# Nanobody design against a basic, partly hydrophobic face of a helix-turn-helix protein

The site on this helix-turn-helix target posed a mixed chemical problem. Its helices presented positively charged side chains (Arg4, Lys8, Arg30, Lys37) alongside nonpolar ones (Phe7, Leu11, Phe18, Val36), so a binder had to cover a greasy patch while accommodating the charges around it. Every structure described here, and every gain, loss or tie, was computed rather than measured.

Target sequence: MLNRALFKAELVKNGYTFKSMANEIGISERTFSTRVKTGDFGSSEIDIMVDRLHIKDPRPVFFAQLVT

Starting nanobody (VHH, 126 residues): QVQLQESGGGLVQAGGSLRLSCAASGGISSISDMAWFRQAPGKAREFAAGIDLEFDYTDYEDSVKGRFTISRDNAKNTMYLQMNSLKPEDTAVYYCAAGLRDINLPIESMSAYAYWGKGTQVTVSS

Predicted structure:
Amino acid sequence: MLNRALFKAELVKNGYTFKSMANEIGISERTFSTRVKTGDFGSSEIDIMVDRLHIKDPRPVFFAQLVT
Amino acid sequence: QVQLQESGGGLVQAGGSLRLSCAASGGISSISDMAWFRQAPGKAREFAAGIDLEFDYTDYEDSVKGRFTISRDNAKNTMYLQMNSLKPEDTAVYYCAAGLRDINLPIESMSAYAYWGKGTQVTVSS
């Protein structure tokens, strides 16, 4: 599950908007907005964002409630 | 409870402009999305423009893109729709809608919105 507050903080910290990050991962802004609402980013999309946002640990951001 | 009040509708000639306002009051701190939907005579209510307030993302229905601009005034808790280059096919009742933070639906979906205004009529004559 996506932690929207942490995700927004990473975007702002690295100077990204929805538009510019959507372009980086190769999807439309509308699709990106839907991904944020659902938390259903693909693994390749997450890999790109982790690289561009310099995220050391992606688990708190992209997998906040992954307890199984 | 969130209350939404639209204003700014009216009669305008084709090529003209109108600015709609939607003032929000009540429990507004929980709103994450706002939108304008419109319903033309004999048609279903459809998405026109919306804004994700958390991320400042805006989206538009294709037929209004480039002509309509959604914006907000945080100090007044008011959303605006600037409508330029109006056409007769823009004639409709325009509804303001607000969605709560915990609703995880796309902003163009009617199901994303829990609160609705009464609507304001926009009529564009040729």

Residues are numbered sequentially along each chain, not by an antibody scheme. In the starting model, the nanobody's Asp33 (CDR1) and Asp52 (CDR2) formed salt bridges with target Lys37. Also in CDR2, Phe55 and Tyr57 lay against the nonpolar patch, Glu54 contacted target Arg4 and Lys8, and Asp59 paired with target Arg30. Framework Tyr60 made a backbone hydrogen bond with the same arginine, and CDR3 Asn104 hydrogen-bonded to target Arg4.

Each variant was made from the best design up to that point, called the parent, and compared with it. Substitutions were always in the nanobody.

## 1. Position 52

Aspartate 52, salt-bridged to target Lys37, was changed to serine. The variant ranked far worse and was dropped. No reliable binding pose emerged. Serine is shorter and uncharged, so the likely cause was loss of the ion pair, which neighbouring Asp33 apparently could not make up for.

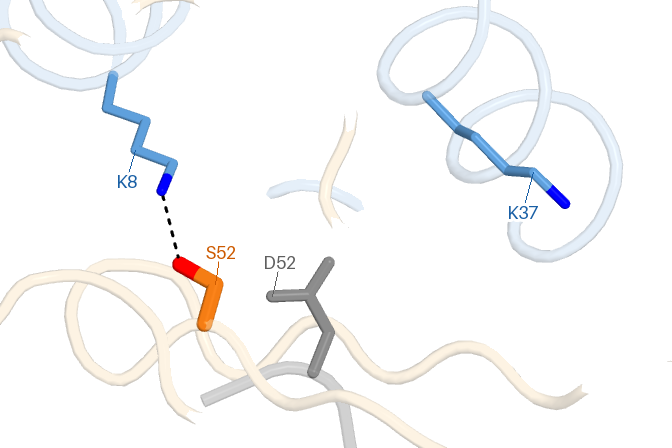
Aspartate 52 to serine near target Lys8 and Lys37, with the old side chain in gray, the new one in orange and target residues in blue. Throughout, dashed lines are the polar contacts of just the one model drawn; the text goes by what most predictions agree on, which may be fewer bonds.

## 2. Positions 55 and 57

Phenylalanine 55 and tyrosine 57 both became histidine. Phe55 had packed against target Arg4, Phe7, Lys8, Phe18 and Val36, and Tyr57 against target Phe18, Glu29 and Ser33. Predicted binding was much weaker, and the starting design remained the parent. The complex could not be modelled with confidence. Smaller, more polar rings probably covered the nonpolar patch poorly.

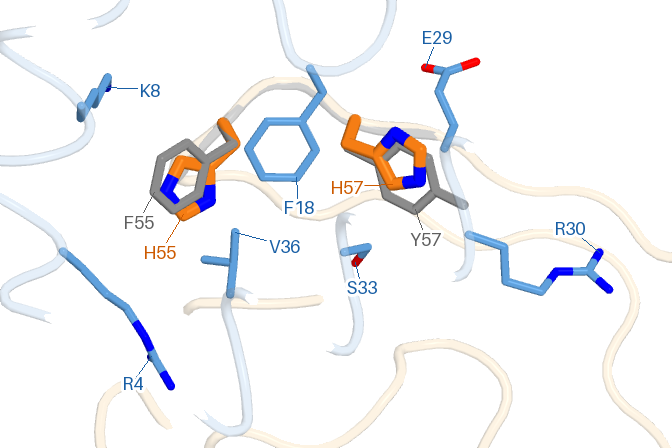
Histidines replacing Phe55 and Tyr57, overlaid on the parent's pose near target Arg4, Phe18, Glu29 and Val36.

## 3. Positions 33 and 55

Aspartate 33 to tyrosine was combined with phenylalanine 55 to isoleucine, altering a partner of target Lys37 and the ring on the nonpolar patch. The pair ranked far below the parent and was discarded. With no dependable pose, either the missing charge or the missing flat ring could have been responsible.

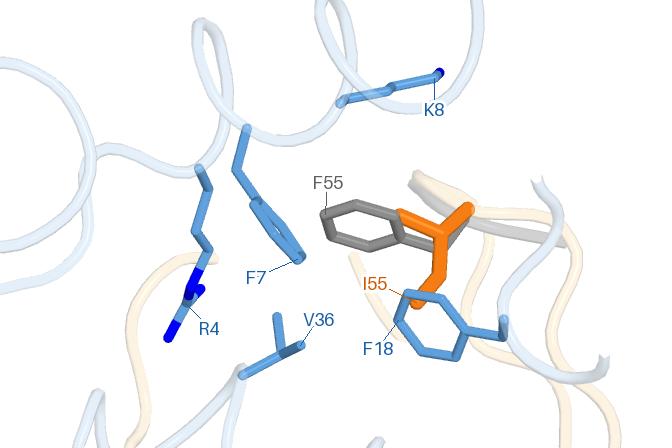
Phenylalanine 55 to isoleucine, overlaid on the parent's pose near target Phe7, Phe18 and Val36.

## 4. Positions 33 and 55 again

The same two residues were changed more conservatively: aspartate 33 to glutamate and phenylalanine 55 to leucine. This variant also ranked far worse and was set aside. Its placement on the target was uncertain. Charge and hydrophobicity had both been preserved, which suggested that length or shape mattered at one or both positions.

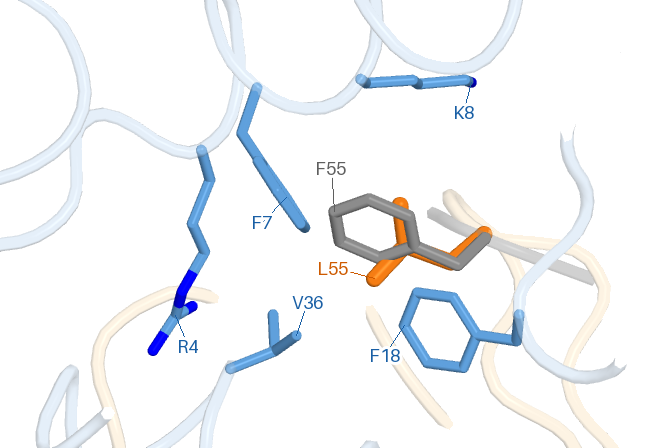
Phenylalanine 55 to leucine, overlaid on the parent's pose near target Phe7, Phe18 and Val36.

## 5. Positions 57, 101, 103 and 104

Tyrosine 57 to tryptophan came with three CDR3 substitutions: arginine 101 to lysine, isoleucine 103 to histidine and asparagine 104 to glutamine. Tyr57 had rested on target Phe18, Glu29 and Ser33. Arg101 had only grazed target Arg4, Asn104 had hydrogen-bonded to it, and Ile103 had made no consistent contact. Predicted binding was stronger, and this variant became the parent.

Trp57 kept the tyrosine's contacts, added packing on target Arg30 and hydrogen-bonded to target Glu29, as suits a broad ring bearing an NH donor. Lys101 and His103 made backbone hydrogen bonds with target Arg4, and His103 also lay against target Lys37. Gln104 lost the asparagine's hydrogen bond and made only light contacts. The broader interface plausibly explained the gain, but no single substitution could be credited.

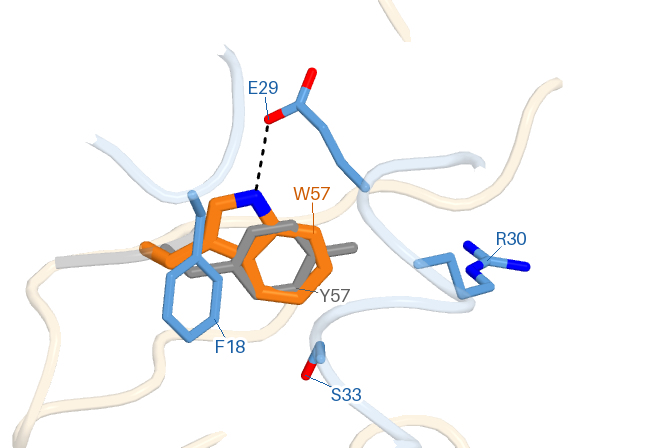
Tyrosine 57 to tryptophan beside target Phe18, Glu29, Arg30 and Ser33.

## 6. Positions 105 and 107

In CDR3, leucine 105 was changed to glycine and isoleucine 107 to tyrosine. The old residues had just brushed target Lys37 and Ser33, respectively. The result ranked far worse and was not kept. No convincing pose was found, and such faint contacts did not explain the loss. A flexible glycine or a bulky tyrosine may have disturbed the loop.

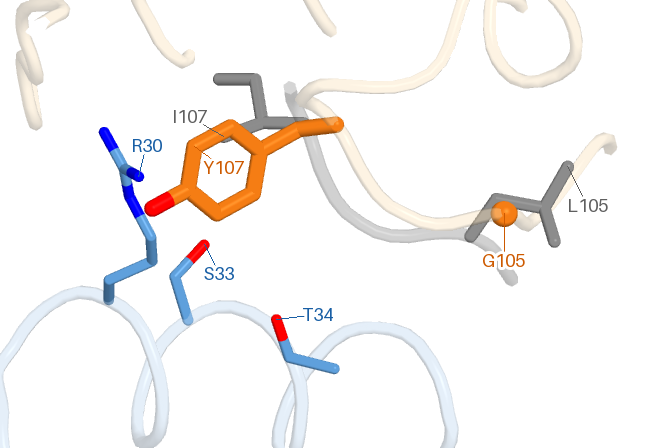
Isoleucine 107 to tyrosine and leucine 105 to glycine, overlaid on the parent's pose near target Arg30, Ser33 and Thr34.

## 7. Position 107

Isoleucine 107, in marginal contact with target Ser33, was changed on its own to arginine. Predicted binding became much weaker, so the parent stood. The variant had no trustworthy pose. Isoleucine's compact, branched shape may have supported the loop, and an added positive charge was probably unwelcome near this basic face.

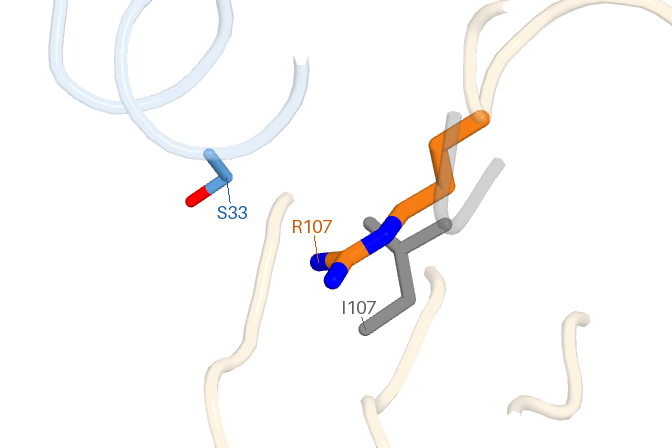
Isoleucine 107 to arginine beside target Ser33.

## 8. Positions 32 and 55

Serine 32, a CDR1 residue at the fringe of target Lys37, became glycine, while phenylalanine 55 on the nonpolar patch became tyrosine. Together they ranked far worse and were dropped. The model settled on no clear pose. Burying a hydroxyl among nonpolar residues can be costly, although a loosened CDR1 was also a possible cause.

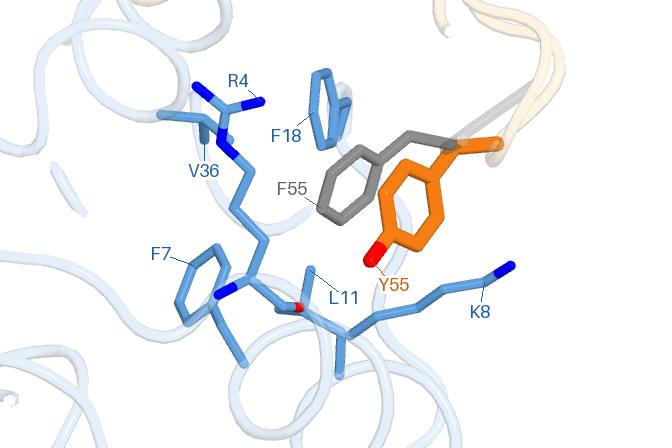
Phenylalanine 55 to tyrosine, overlaid on the parent's pose near target Phe7, Leu11, Phe18 and Val36.

## 9. Positions 33, 105, 107 and 108

This variant changed aspartate 33 to serine, leucine 105 to isoleucine, isoleucine 107 to glycine and glutamate 108 to aspartate. Asp33 had paired with target Lys37 and Glu108 had packed on target Arg30, while the other two scarcely reached the target. It fell far behind the parent in rank and was discarded. Without a reliable pose, the lost salt bridge could not be separated from the remodelling of CDR3.

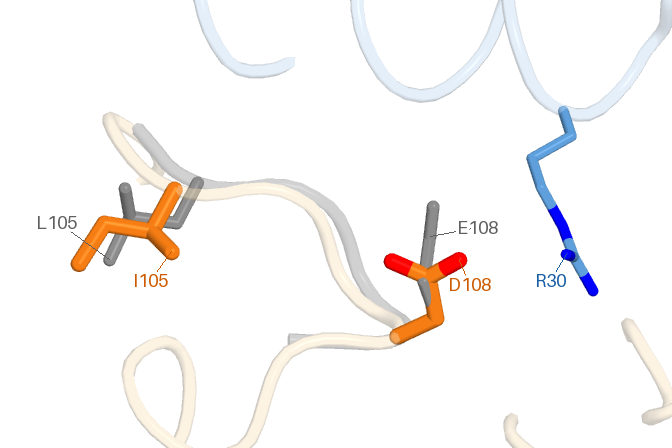
Glutamate 108 to aspartate and leucine 105 to isoleucine, overlaid on the parent's pose near target Arg30.

## 10. Position 105

Leucine 105, which had skimmed target Lys37, was changed to asparagine. Predicted binding was essentially unchanged, and the parent was retained. Asn105 made the same glancing contact. Since a polar residue served about as well, the leucine's hydrophobicity seemed to contribute little.

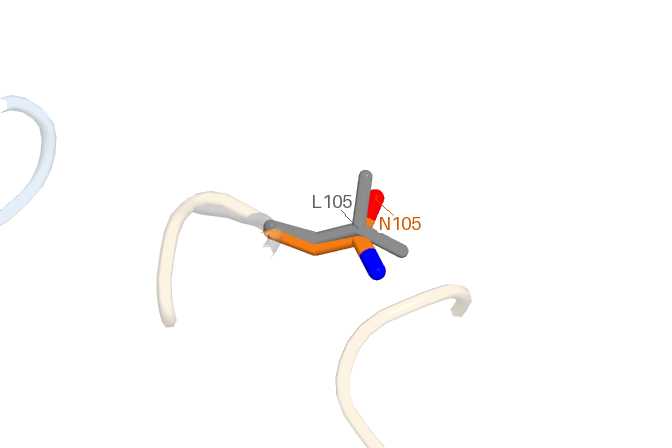
Leucine 105 to asparagine, with no target residue near enough to be drawn.

## 11. Positions 55 and 105

Phenylalanine 55 to tryptophan was paired with leucine 105 to asparagine. Phe55 had contacted target Arg4, Phe7, Lys8, Phe18 and Val36, and Leu105 had stayed at the edge of target Lys37. The variant ranked better, and both substitutions passed into the new parent.

Trp55 packed on target Lys8, Leu11 and Phe18, while Asn105 remained peripheral. Because the asparagine alone had been neutral in the same parent, the tryptophan was the likely source of the gain. It gave up some contacts but reached Leu11, suggesting that a larger flat ring fitted the patch better.

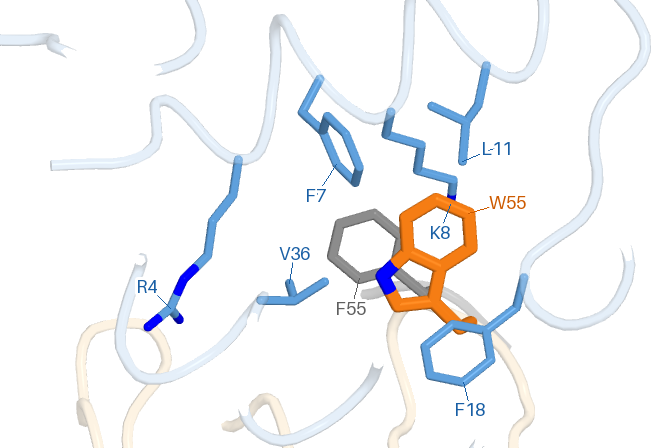
Phenylalanine 55 to tryptophan among target Arg4, Phe7, Lys8, Leu11, Phe18 and Val36.

## 12. Positions 59 and 102

Aspartate 59, salt-bridged to target Arg30, became phenylalanine, and aspartate 102, lightly touching target Arg4, became asparagine. Predicted binding was much weaker, and neither was carried forward.

Phe59 packed on target Arg30 and Ser33, and Asn102 had no steady contact. The nanobody's Glu61 took up a salt bridge with Arg30, while its Trp57 lost contact with that arginine. These rearrangements apparently did not compensate for removing two negative charges facing a basic surface.

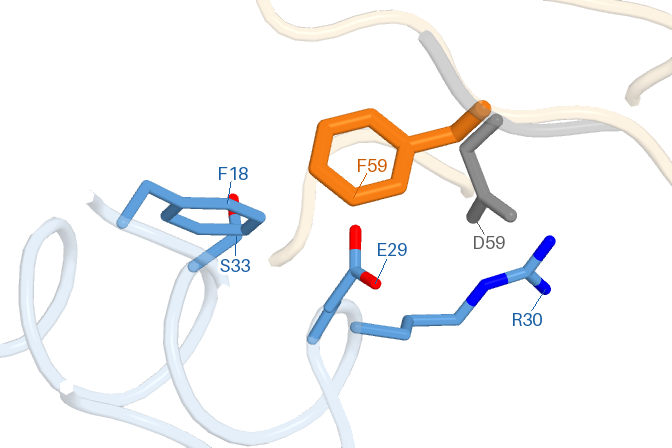
Aspartate 59 to phenylalanine near target Phe18, Glu29, Arg30 and Ser33.

## 13. Position 108

Glutamate 108, which in this parent only grazed target Arg30, was changed to glutamine. The variant ranked better and took over as parent.

Gln108 packed against Arg30, and the nanobody's Ile107 now packed on target Lys37. Framework Lys65 also came close to Arg30, a pairing of like charges. Simple electrostatics did not explain the gain. The glutamate had formed no salt bridge, however, and a neutral amide of similar size may have been easier to bury as the loop settled onto the target.

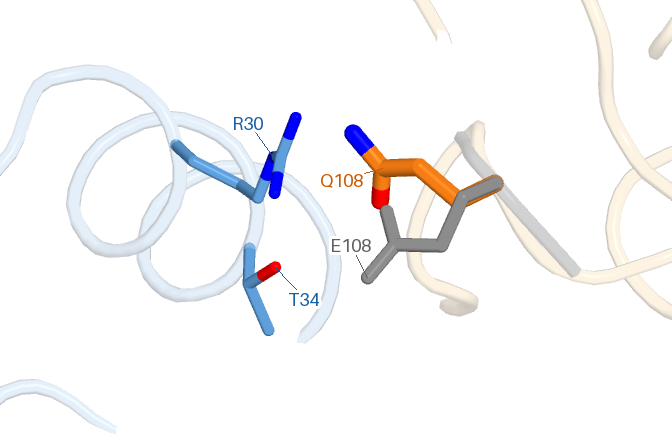
Glutamate 108 to glutamine beside target Arg30 and Thr34.

## 14. Positions 52, 55, 57 and 103

The substitutions were aspartate 52 to phenylalanine, tryptophan 55 to valine, tryptophan 57 to tyrosine and histidine 103 to tryptophan. Asp52 had paired with target Lys37, and His103 had contacted target Arg4 and Lys37. The tryptophans had flanked target Phe18, with Trp55 now also reaching target Phe7. The combination ranked far worse and was dropped. No credible pose remained, probably because a salt bridge and much aromatic surface disappeared together.

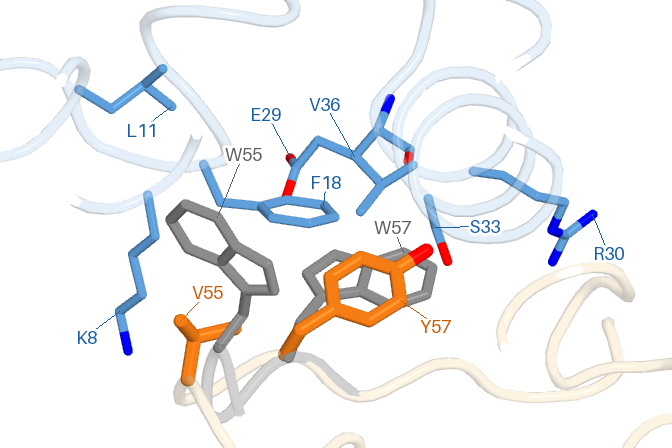
Tryptophan 57 to tyrosine and tryptophan 55 to valine, overlaid on the parent's pose near target Leu11, Phe18, Glu29 and Arg30.

## 15. Positions 33 and 52

Both acidic partners of target Lys37 were replaced, aspartate 33 by phenylalanine and aspartate 52 by lysine. The parent was kept, as predicted binding was much weaker. The variant could not be placed confidently. Target Lys37 would have lost its countercharges and faced another lysine, a likely source of repulsion.

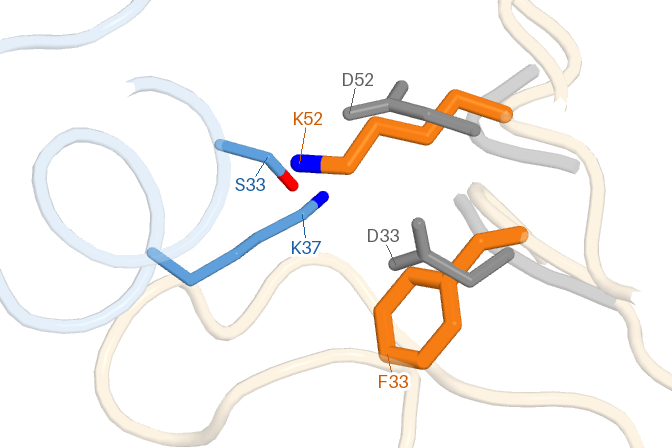
Aspartate 52 to lysine and aspartate 33 to phenylalanine, overlaid on the parent's pose near target Ser33 and Lys37.

## 16. Positions 32 and 33

In CDR1, serine 32 was changed to tyrosine and aspartate 33 to arginine. The serine had made slight contact with target Lys37, and the aspartate a salt bridge. This variant ranked far worse and was discarded. Its pose was unresolved. Charge reversal beside the lysine was a plausible cause, though the tyrosine's bulk may have contributed.

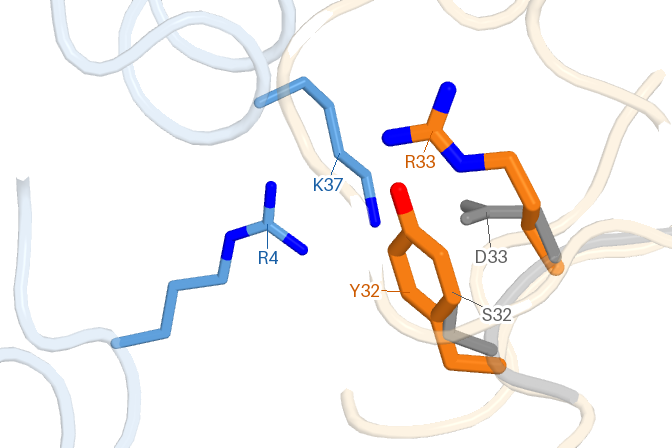
Aspartate 33 to arginine and serine 32 to tyrosine, overlaid on the parent's pose near target Arg4 and Lys37.

## 17. Positions 59 and 107

Aspartate 59 to arginine accompanied isoleucine 107 to tyrosine. Asp59 had paired with target Arg30, and Ile107 had rested on target Lys37. Much weaker predicted binding left the parent in place. No dependable complex emerged. The new arginine may have repelled Arg30, or the tyrosine may have crowded the space that isoleucine had filled.

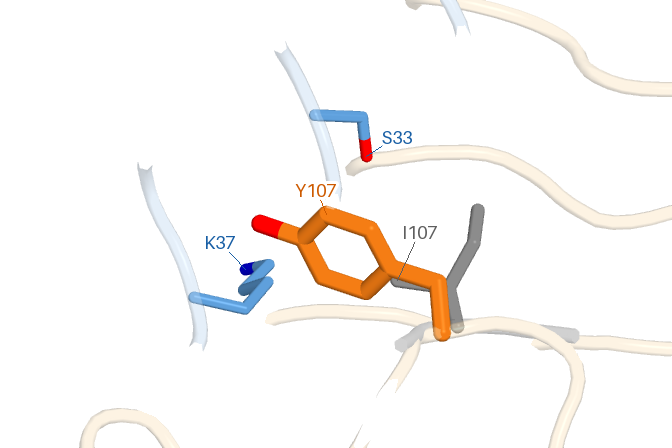
Isoleucine 107 to tyrosine, overlaid on the parent's pose near target Ser33 and Lys37.

## 18. Positions 55, 104, 106 and 107

Tryptophan 55 to phenylalanine was joined by glutamine 104 to tryptophan, proline 106 to tyrosine and isoleucine 107 to leucine. Trp55 had covered the nonpolar patch, Gln104 had touched the target only lightly, and Pro106 and Ile107 had packed on target Thr34 and Lys37, respectively. The variant ranked far worse and was not adopted. It lacked a reliable pose. Phenylalanine had supported one in earlier parents, so the CDR3 changes were the stronger suspects.

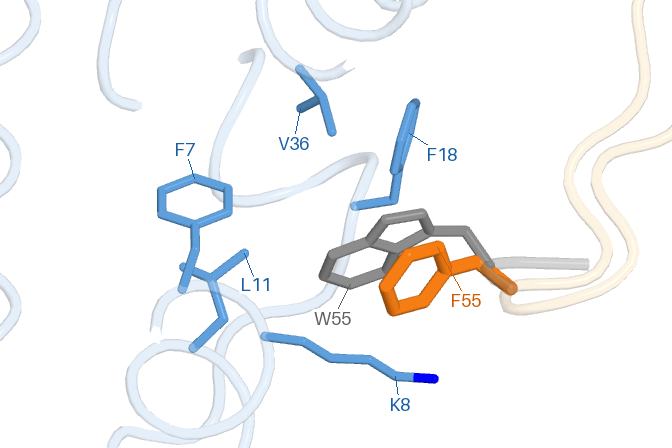
Tryptophan 55 to phenylalanine, overlaid on the parent's pose near target Phe7, Lys8, Leu11 and Phe18.

## 19. Positions 59 and 106

Aspartate 59, the partner of target Arg30, became glutamate, and proline 106, against target Thr34, became lysine. Predicted binding was much weaker, and the variant was dropped. Its pose was again uncertain. The longer acid may have misaligned the salt bridge, or lysine may have relaxed the loop while adding unfavourable charge.

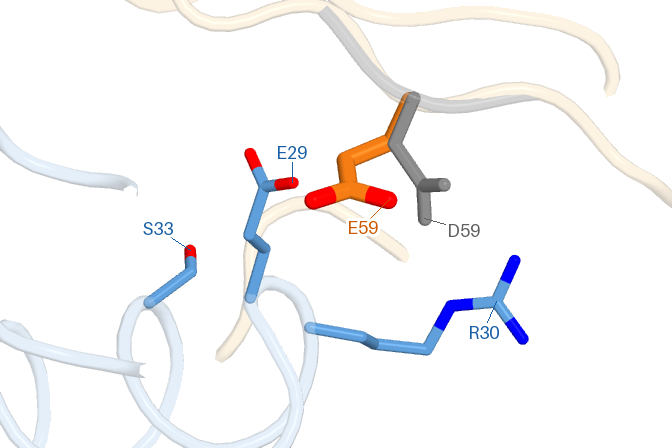
Aspartate 59 to glutamate, overlaid on the parent's pose near target Glu29, Arg30 and Ser33.

## The best design and what the target favoured

Variant 13 was the best overall. It ranked far better than the starting design and had a confidently modelled interface. Its new residues were Trp55, Trp57, Lys101, His103, Gln104, Asn105 and Gln108.

Final sequence: QVQLQESGGGLVQAGGSLRLSCAASGGISSISDMAWFRQAPGKAREFAAGIDLEWDWTDYEDSVKGRFTISRDNAKNTMYLQMNSLKPEDTAVYYCAAGLKDHQNPIQSMSAYAYWGKGTQVTVSS

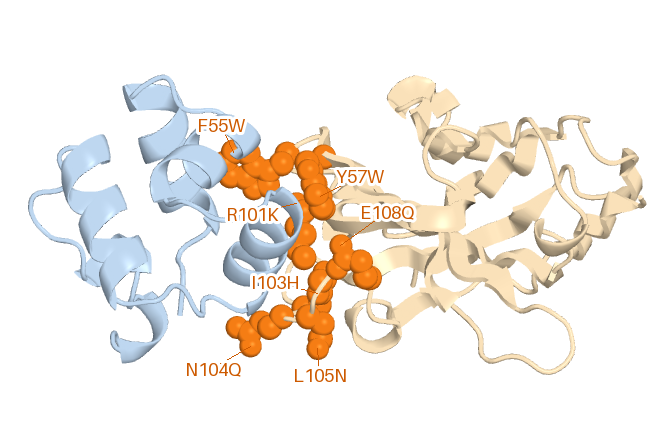
The whole final complex, with the target in pale blue, the nanobody in pale orange and side chains that differ from the start as orange spheres.

The predictions favoured large aromatic rings on the nonpolar patch, surrounded by acids paired with the target's charges. Nanobody Trp55 covered target Phe7, Lys8, Leu11 and Phe18, while Trp57 spanned target Phe18, Glu29, Arg30 and Ser33. The evidence for tryptophan was more direct at position 55. Nanobody Asp33 and Asp52 held target Lys37, Asp59 held target Arg30, and Glu54, never varied, paired with target Lys8. Every variant that replaced one of those aspartates ranked far worse, although only Asp52 was tested alone.

In CDR3, the models favoured backbone hydrogen bonds from Lys101 and His103 to target Arg4, compact Pro106 and Ile107 against target Thr34 and Lys37, and neutral glutamine over glutamate at 108. Position 105 accepted leucine or asparagine. The predictions argued against removing the paired acids, putting positive charge at 33, 52, 59 or 107, shrinking the rings at 55 and 57, or introducing glycine or bulky residues around 105 to 107, though most of these warnings rested on variants with several substitutions.